Client: The target is a DUF3568 family protein from a Deltaproteobacteria bacterium.

Target sequence: MGKSKAVGWAALLLMLAGGCAGLEPVSQKDMESRIYDAPYELVFKAVVSVLEQKGHRITKAEREQGLIDTEPVEVKYRRVRISAEVRPVGKQRTEVRARIELAERGLMGSTYKPEPPKMTMYDDLFTEIELQVYREHFLKIERK

Starting binder sequence: SSREKRLNSLLSFDDFAELLEKISKDNPKYKKKADKIIAEFQANPDSKKLAAQIAALIFKILQ

This is the structural model for those sequences.
């Protein structure tokens, strides 16, 4: 059953627009995934577009399995690789699970050492994907 | 496809703010909220969260 215009839509918009108001800490698994209220094909395209816009070269984009992989990118003293898995979890709901592999080196060092990515790196990535999903929606509305 | 490319190029963060300003003129119910969030975005145009709030409001108005 779809959501009613009055109740279901308002609750959905509140969840999206209000952000997380919860007081509980976010686990590592929760930090690495987000659900978008959009169909699979639109979200898959959005993820690929965001990774390319961030400067990542796509090495795998398997639409049937929802797998996306990239080459590591080095900027200053930081090396970042991003991979993603895109899965339908409902008719108009799609989950993106991302893995950010971060490594850093010091000014005096020549060896990159793995570092855990911060919540802000994941939040930034997923927010960029959200924006791209909206862009795809708006383009769809303006087509004839 | 050049028409589609032009439409794609109009969907930057600044384009979202411009679009919201335009459609809010025809939607007085949302005018006050739109003006407030556009002003906040103009003061911090690198904020992806503000850009997302603008996009969400556009989506709400256009439904």
């Amino acid at each position: 059953m779809g959501k009613s215009k009055a109740v279901g839509w308002a609750a959905l918009l509140l969840m999206l627009a209000g952000g997380c108001a919860g007081l509980e800490p976010v686990s590592q698994k929760d930090m690495e995934s987000r659900i978008y209220d959009a169909p699979y094909e639109l979200v898959f395209k959005a993820v690929v577009s965001v990774l390319e816009q961030k400067g990542h070269r796509i090495t795998k984009a398997e639409r049937e399995q929802g797998l996306i992989d990239t080459e590591p990118v080095e900027v200053k003293y930081r090396r970042v690789r991003i991979s993603a898995e895109v899965r339908p979890v409902g008719k108009q709901r799609t989950e993106v699970r991302a893995r950010i592999e971060l490594a850093e080196r010091g000014l005096m060092g020549s060896t990159y050492k793995p570092e855990p990515p911060k919540m802000t790196m994941y939040d930034d990535l997923f927010t960029e994907i959200e924006l791209q999903v909206y862009r795809e929606h708006f383009l769809k509305i303006e087509r004839k | 496809s050049s028409r589609e490319k032009r439409l794609n190029s109009l969907l930057s963060f600044d384009d979202f703010a411009e679009l919201l300003e335009k459609i809010s003129k025809d939607n007085p119910k949302y005018k006050k909220k739109a003006d407030k969030i556009i002003a906040e975005f103009q003061a911090n145009p690198d904020s992806k969260k503000l850009a997302a709030q603008i996009a969400a409001l556009i989506f709400k108005i256009l439904q």

Consultant: Every structure and outcome here comes from computational prediction, with nothing measured in an assay.

Client: The first trial is F59V, in the binder's third helix. What happens?

Consultant: Predicted affinity decreases, so the starting design stays. Neither version settles into a reliable pose, which leaves no contacts to explain the drop.

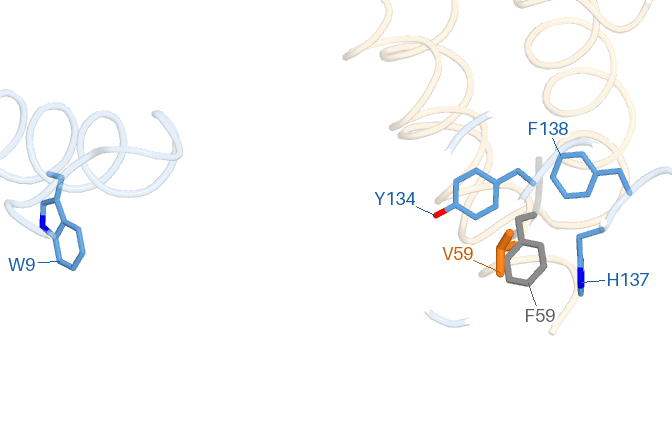
F59V near target W9, Y134, H137 and F138, with the old side chain gray, the new one orange and target residues blue. In every panel, a dashed line is a polar contact in that particular model; the text follows the consensus of the predictions, so the two can differ.

Client: What about L7I in the binder's loop, with A52F and K60E in its third helix?

Consultant: The combination is expected to hurt and is dropped. The binder's placement is still uncertain, so I can't blame any one substitution.

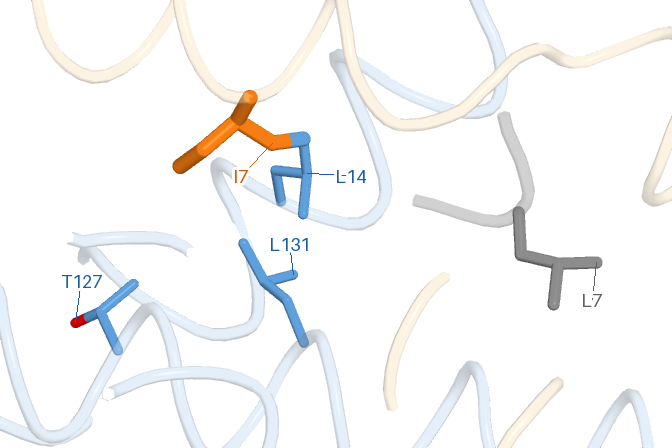
L7I near target L14, T127 and L131.

Client: And Q42K, in the second helix?

Consultant: Predicted affinity increases, making this the best design so far. The binder now has a credible pose, yet K42 makes no lasting contact with the target. Any benefit from the added positive charge is presumably indirect.

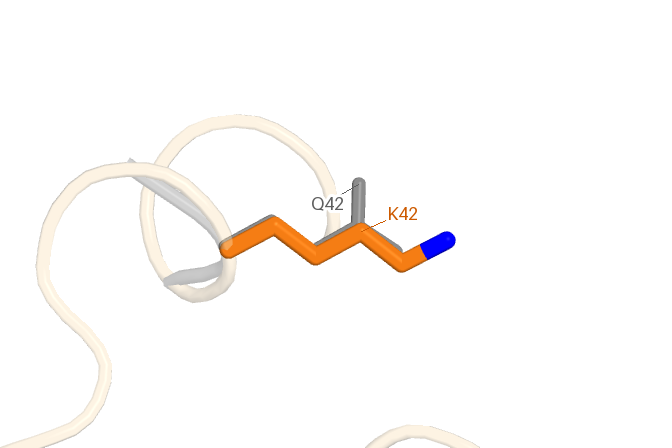
Q42K, with no target residue close enough to draw.

Client: How does L62R fare, near the end of the third helix?

Consultant: It is expected to hurt, so leucine stays. Binder L62 only grazes target I141, but with arginine the pose becomes unreliable. A charged group may be a poor neighbor for that hydrophobic side chain.

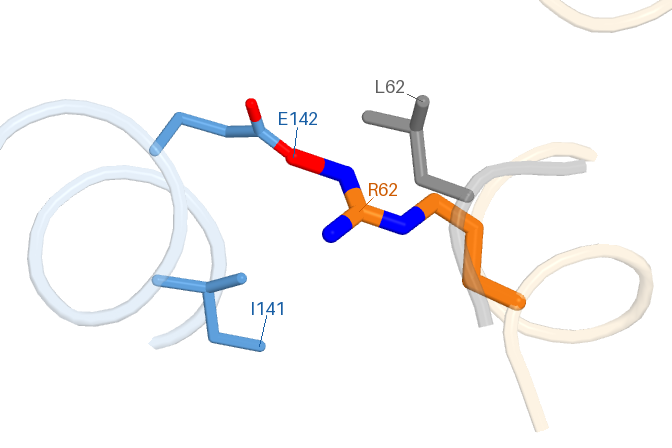
L62R near target I141 and E142.

Client: What does L11M do in the loop?

Consultant: It is expected to help and is carried forward. Binder L11 lay against target R135, F138 and L139. Methionine keeps the first two and adds a backbone hydrogen bond to R135, although binder R3 loses touch with target E142. The flexible, unbranched side chain may let the loop settle where that bond can form.

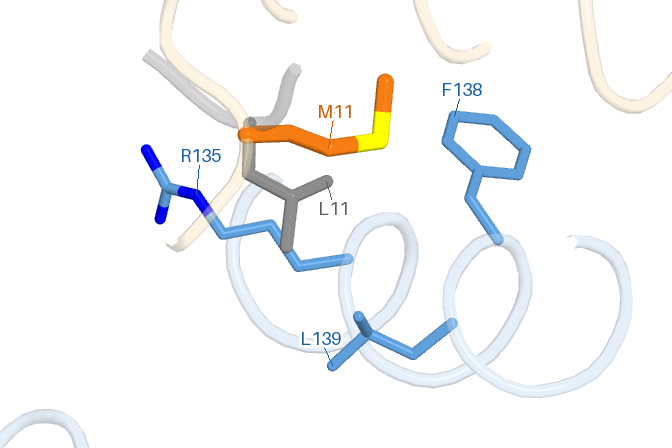
L11M beside target R135, F138 and L139.

Client: Suppose the third helix takes K49Y and A55N together?

Consultant: Predicted affinity falls sharply, and both are discarded. Binder K49 formed a salt bridge with target D123, while A55 nestled against target Y134 and F138; the variant has no dependable pose. Tyrosine cannot supply the charge, and asparagine brings a larger, polar group to an aromatic surface. Either could be responsible.

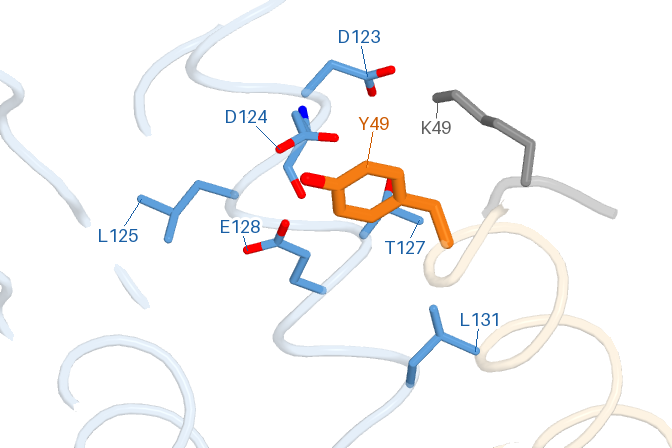
K49Y near target D123, D124, T127 and E128.

Client: What is the outcome for L7P?

Consultant: It lowers predicted affinity, so L7 remains. Neither residue touches the target consistently in this comparison. Proline restricts the backbone and might distort the loop, but the contacts offer no explanation.

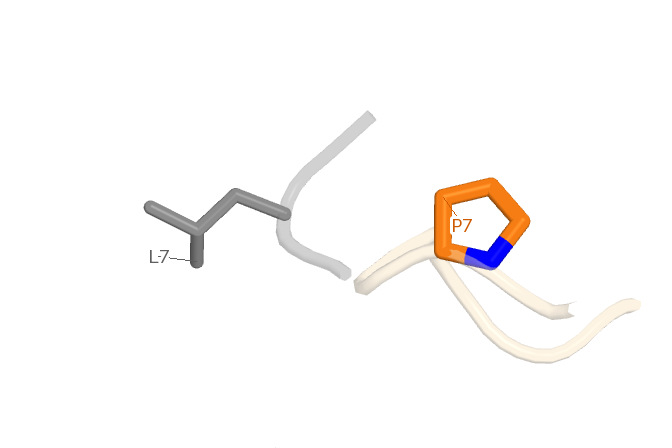
L7P, with no target residue close enough to draw.

Client: How about F13E in the first helix, with A56H and F59S in the third?

Consultant: They are expected to hurt badly and are left behind. Binder F13 gives up packing on target L131 for a glutamate salt bridge to R135. Binder H56 hydrogen bonds to target Y134, where alanine simply packed. Serine at binder position 59 retains target Y134 but loses H137 and F138. The pose shifts, bringing binder A51 onto target L131. The new polar bonds apparently cannot repay the lost hydrophobic packing.

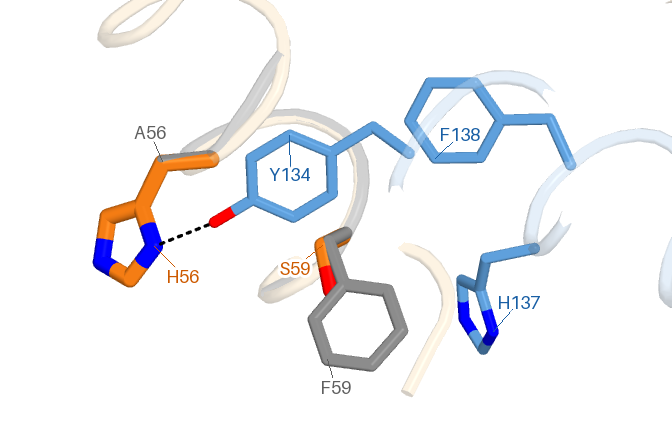
F59S and A56H beside target Y134, H137 and F138.

Client: What comes of L10E, L19Y and A52V?

Consultant: Predicted affinity rises, and all three join the best design so far. In the binder's loop, E10 loses leucine's contact with target R135, while position 19 in the first helix has no steady contact either way. Binder V52 reaches target E130 as well as L131, which alanine already touched. Binder L7, A51 and F59 also gain packing on target F138, L131 and I141, respectively. Valine may fill the space better, though its share of the gain isn't isolated.

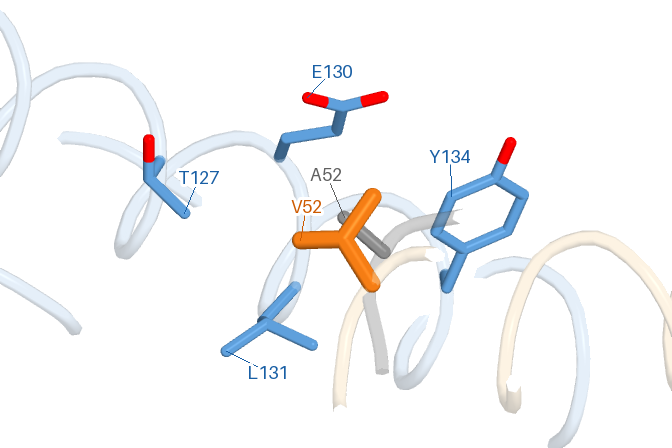
A52V beside target T127, E130, L131 and Y134.

Client: And M11Y paired with L62M?

Consultant: The pair brings a large decrease in predicted affinity and is not kept. Binder Y11 loses methionine's backbone hydrogen bond to target R135, whereas M62 touches target I141 as leucine did. The pose moves: binder F13 gains target R135, but binder L7 leaves target F138 and binder F59 leaves target I141. The bulky ring may unseat the loop, although M62 could contribute.

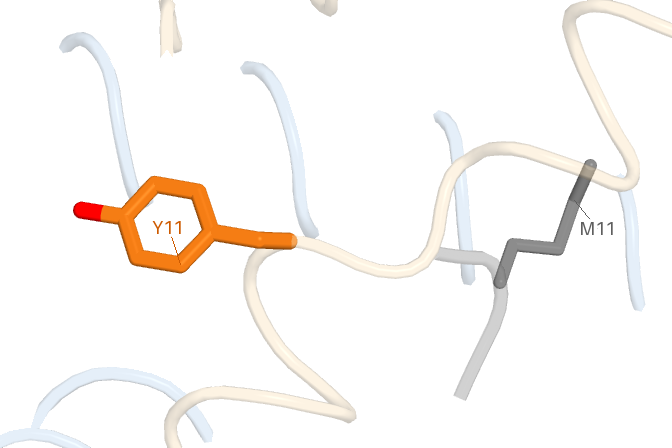
M11Y, with no target residue close enough to draw.

Client: What happens with F16L in the first helix and A51E in the third?

Consultant: These are expected to hurt considerably, so neither stays. Binder F16 spanned target L131, R135 and F138; leucine reaches only F138. Binder E51 still touches target L131, placing a charge beside a hydrophobic residue, which may be costly. Binder R6 also loses its salt bridge to target E142, and binder L7 and F59 again come away from target F138 and I141.

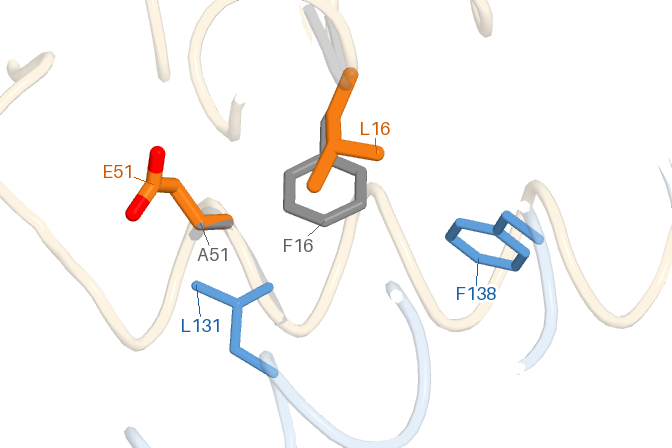
F16L and A51E near target L131 and F138.

Client: How do R6K in the loop and K22Q in the first helix compare?

Consultant: Together they increase predicted affinity and are retained. Binder R6 had a salt bridge with target E142, which lysine merely brushes, and position 22 has no stable contact before or after. The contacts don't account for the gain, but that bridge appears dispensable.

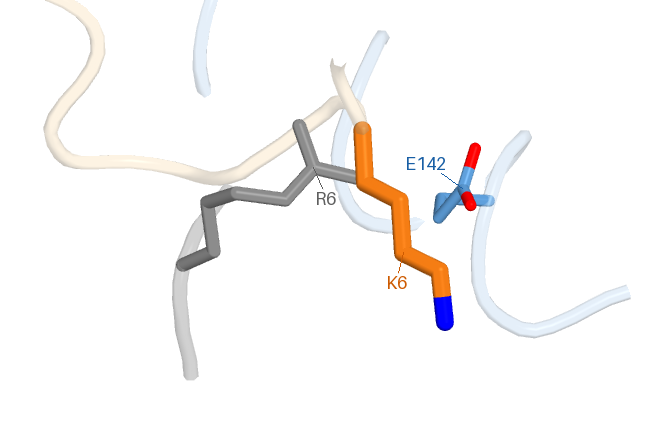
R6K near target E142.

Client: What about F16I with K32A?

Consultant: This pair is expected to help, giving a new best design so far. Binder I16 holds target L131 but gives up phenylalanine's contacts with R135 and F138. Position 32, in the second helix, makes no persistent contact in either form. Binder S9 gains packing on target R135, while binder F59 loses target F138. Isoleucine keeps the L131 contact that leucine lost, which may matter, but each came with another substitution.

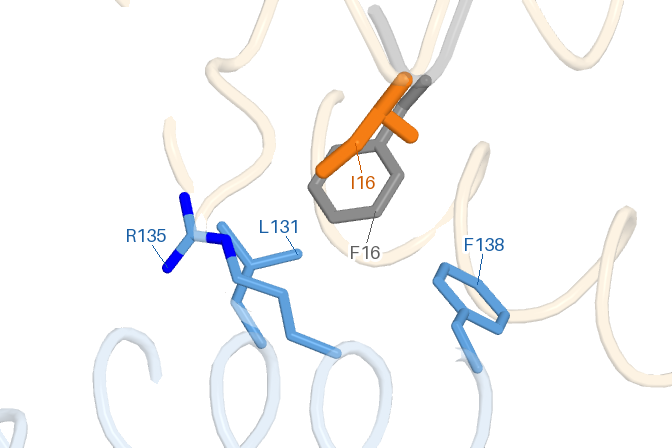
F16I beside target L131, R135 and F138.

Client: And K49S with A55L?

Consultant: Predicted affinity drops steeply, so both are set aside. The pose becomes unreliable, taking with it binder K49's salt bridge to target D123 and binder A55's fit against target Y134 and F138. As with K49Y and A55N, a charge is removed and alanine is enlarged, so the two possible causes remain entangled.

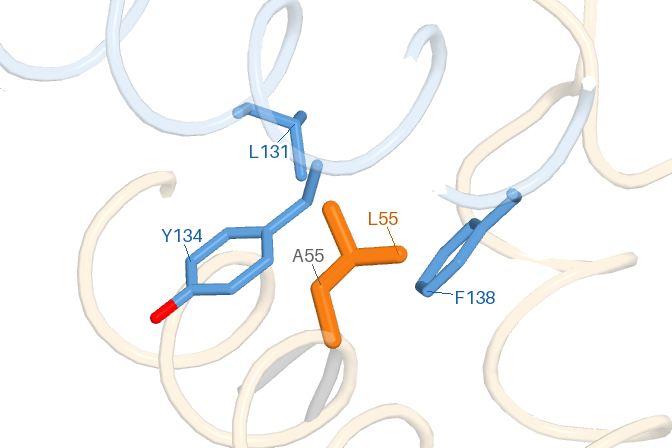
A55L near target L131, Y134 and F138.

Client: What do L7I, E10L and E40K do?

Consultant: They are expected to hurt substantially and are not adopted. Binder L7 by now lies across target F138, I141 and E142; isoleucine keeps only E142. Binder L10 packs on target F138, where glutamate just skimmed R135, and position 40 in the second helix stays without steady contact. As the pose shifts, binder M11 and F59 gain packing on target R135 and F138, respectively. However, binder S9 loses its backbone hydrogen bond to target Q132 and its packing on R135 and L139. The rearranged loop seems to give up more than it gains.

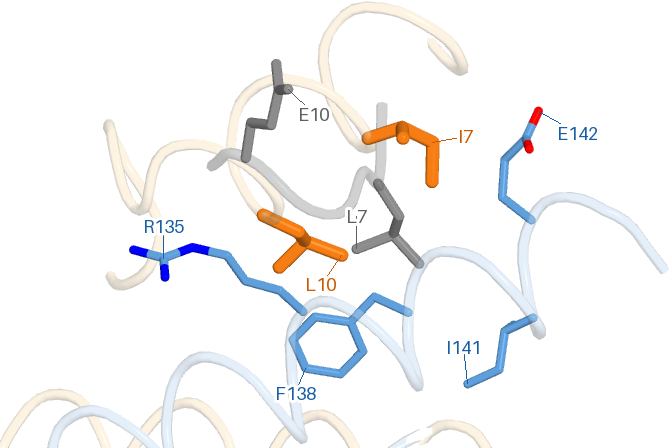
L7I and E10L near target R135, F138, I141 and E142.

Client: What does V52I do alone?

Consultant: It causes a large fall in predicted affinity, so valine stays. Binder I52 touches the same target residues, E130 and L131. Yet binder I16 loses target L131 and binder K49 loses its salt bridge to target D123, while binder K48 gains packing on target T127. The extra carbon probably overfills a snug site and displaces neighboring contacts.

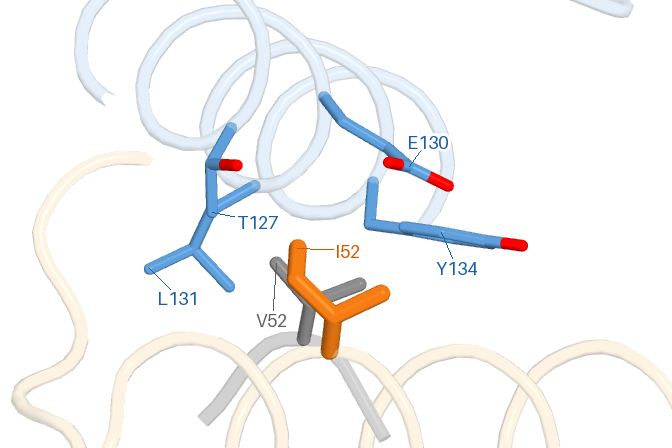
V52I beside target T127, E130, L131 and Y134.

Client: Which design comes out best overall?

Consultant: The one reached with F16I and K32A, which also carries R6K, L10E, L11M, L19Y, K22Q, Q42K and A52V. Its predicted affinity is far above the start's, and its interface is modelled with confidence.

Final binder sequence: SSREKKLNSEMSFDDIAEYLEQISKDNPKYKAKADKIIAEFKANPDSKKLAVQIAALIFKILQ

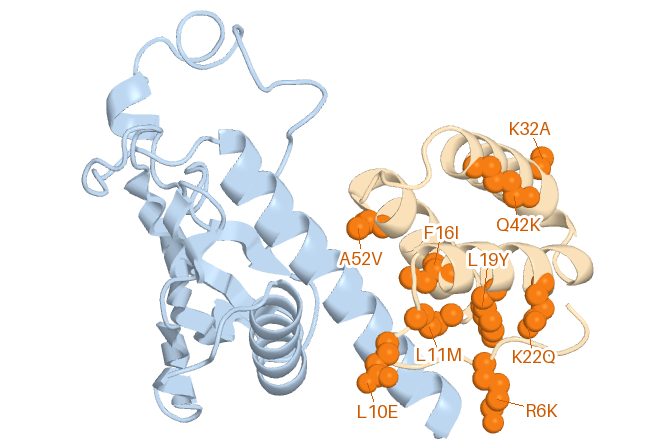
The final complex, with the target pale blue, the binder pale orange and side chains that differ from the start as orange spheres.

Client: So what does this target want from a binder?

Consultant: The predictions favor hydrophobic packing along the target's helical stretch from D123 to E142. Binder F13, I16, A51 and V52 gather around target L131, with medium-sized valine preferred at 52. Small binder residues A55 and A56 sit against target Y134, while larger nonpolar ones, L7, I58, F59 and L62, cover the patch formed by target Y134, H137, F138 and I141.

Polar contacts flank this core. Binder lysines K48 and K49 pair with target E128 and D123, and the binder's loop makes backbone hydrogen bonds from S9 to target Q132 and from flexible M11 to target R135.

The predictions argue against isoleucine at binder position 52, proline at 7 and arginine at 62. With less certainty, since these substitutions came in groups, they also disfavor losing the charge at 49, enlarging 55, placing a bulky ring at 11 and trading the hydrophobic core for polar bonds.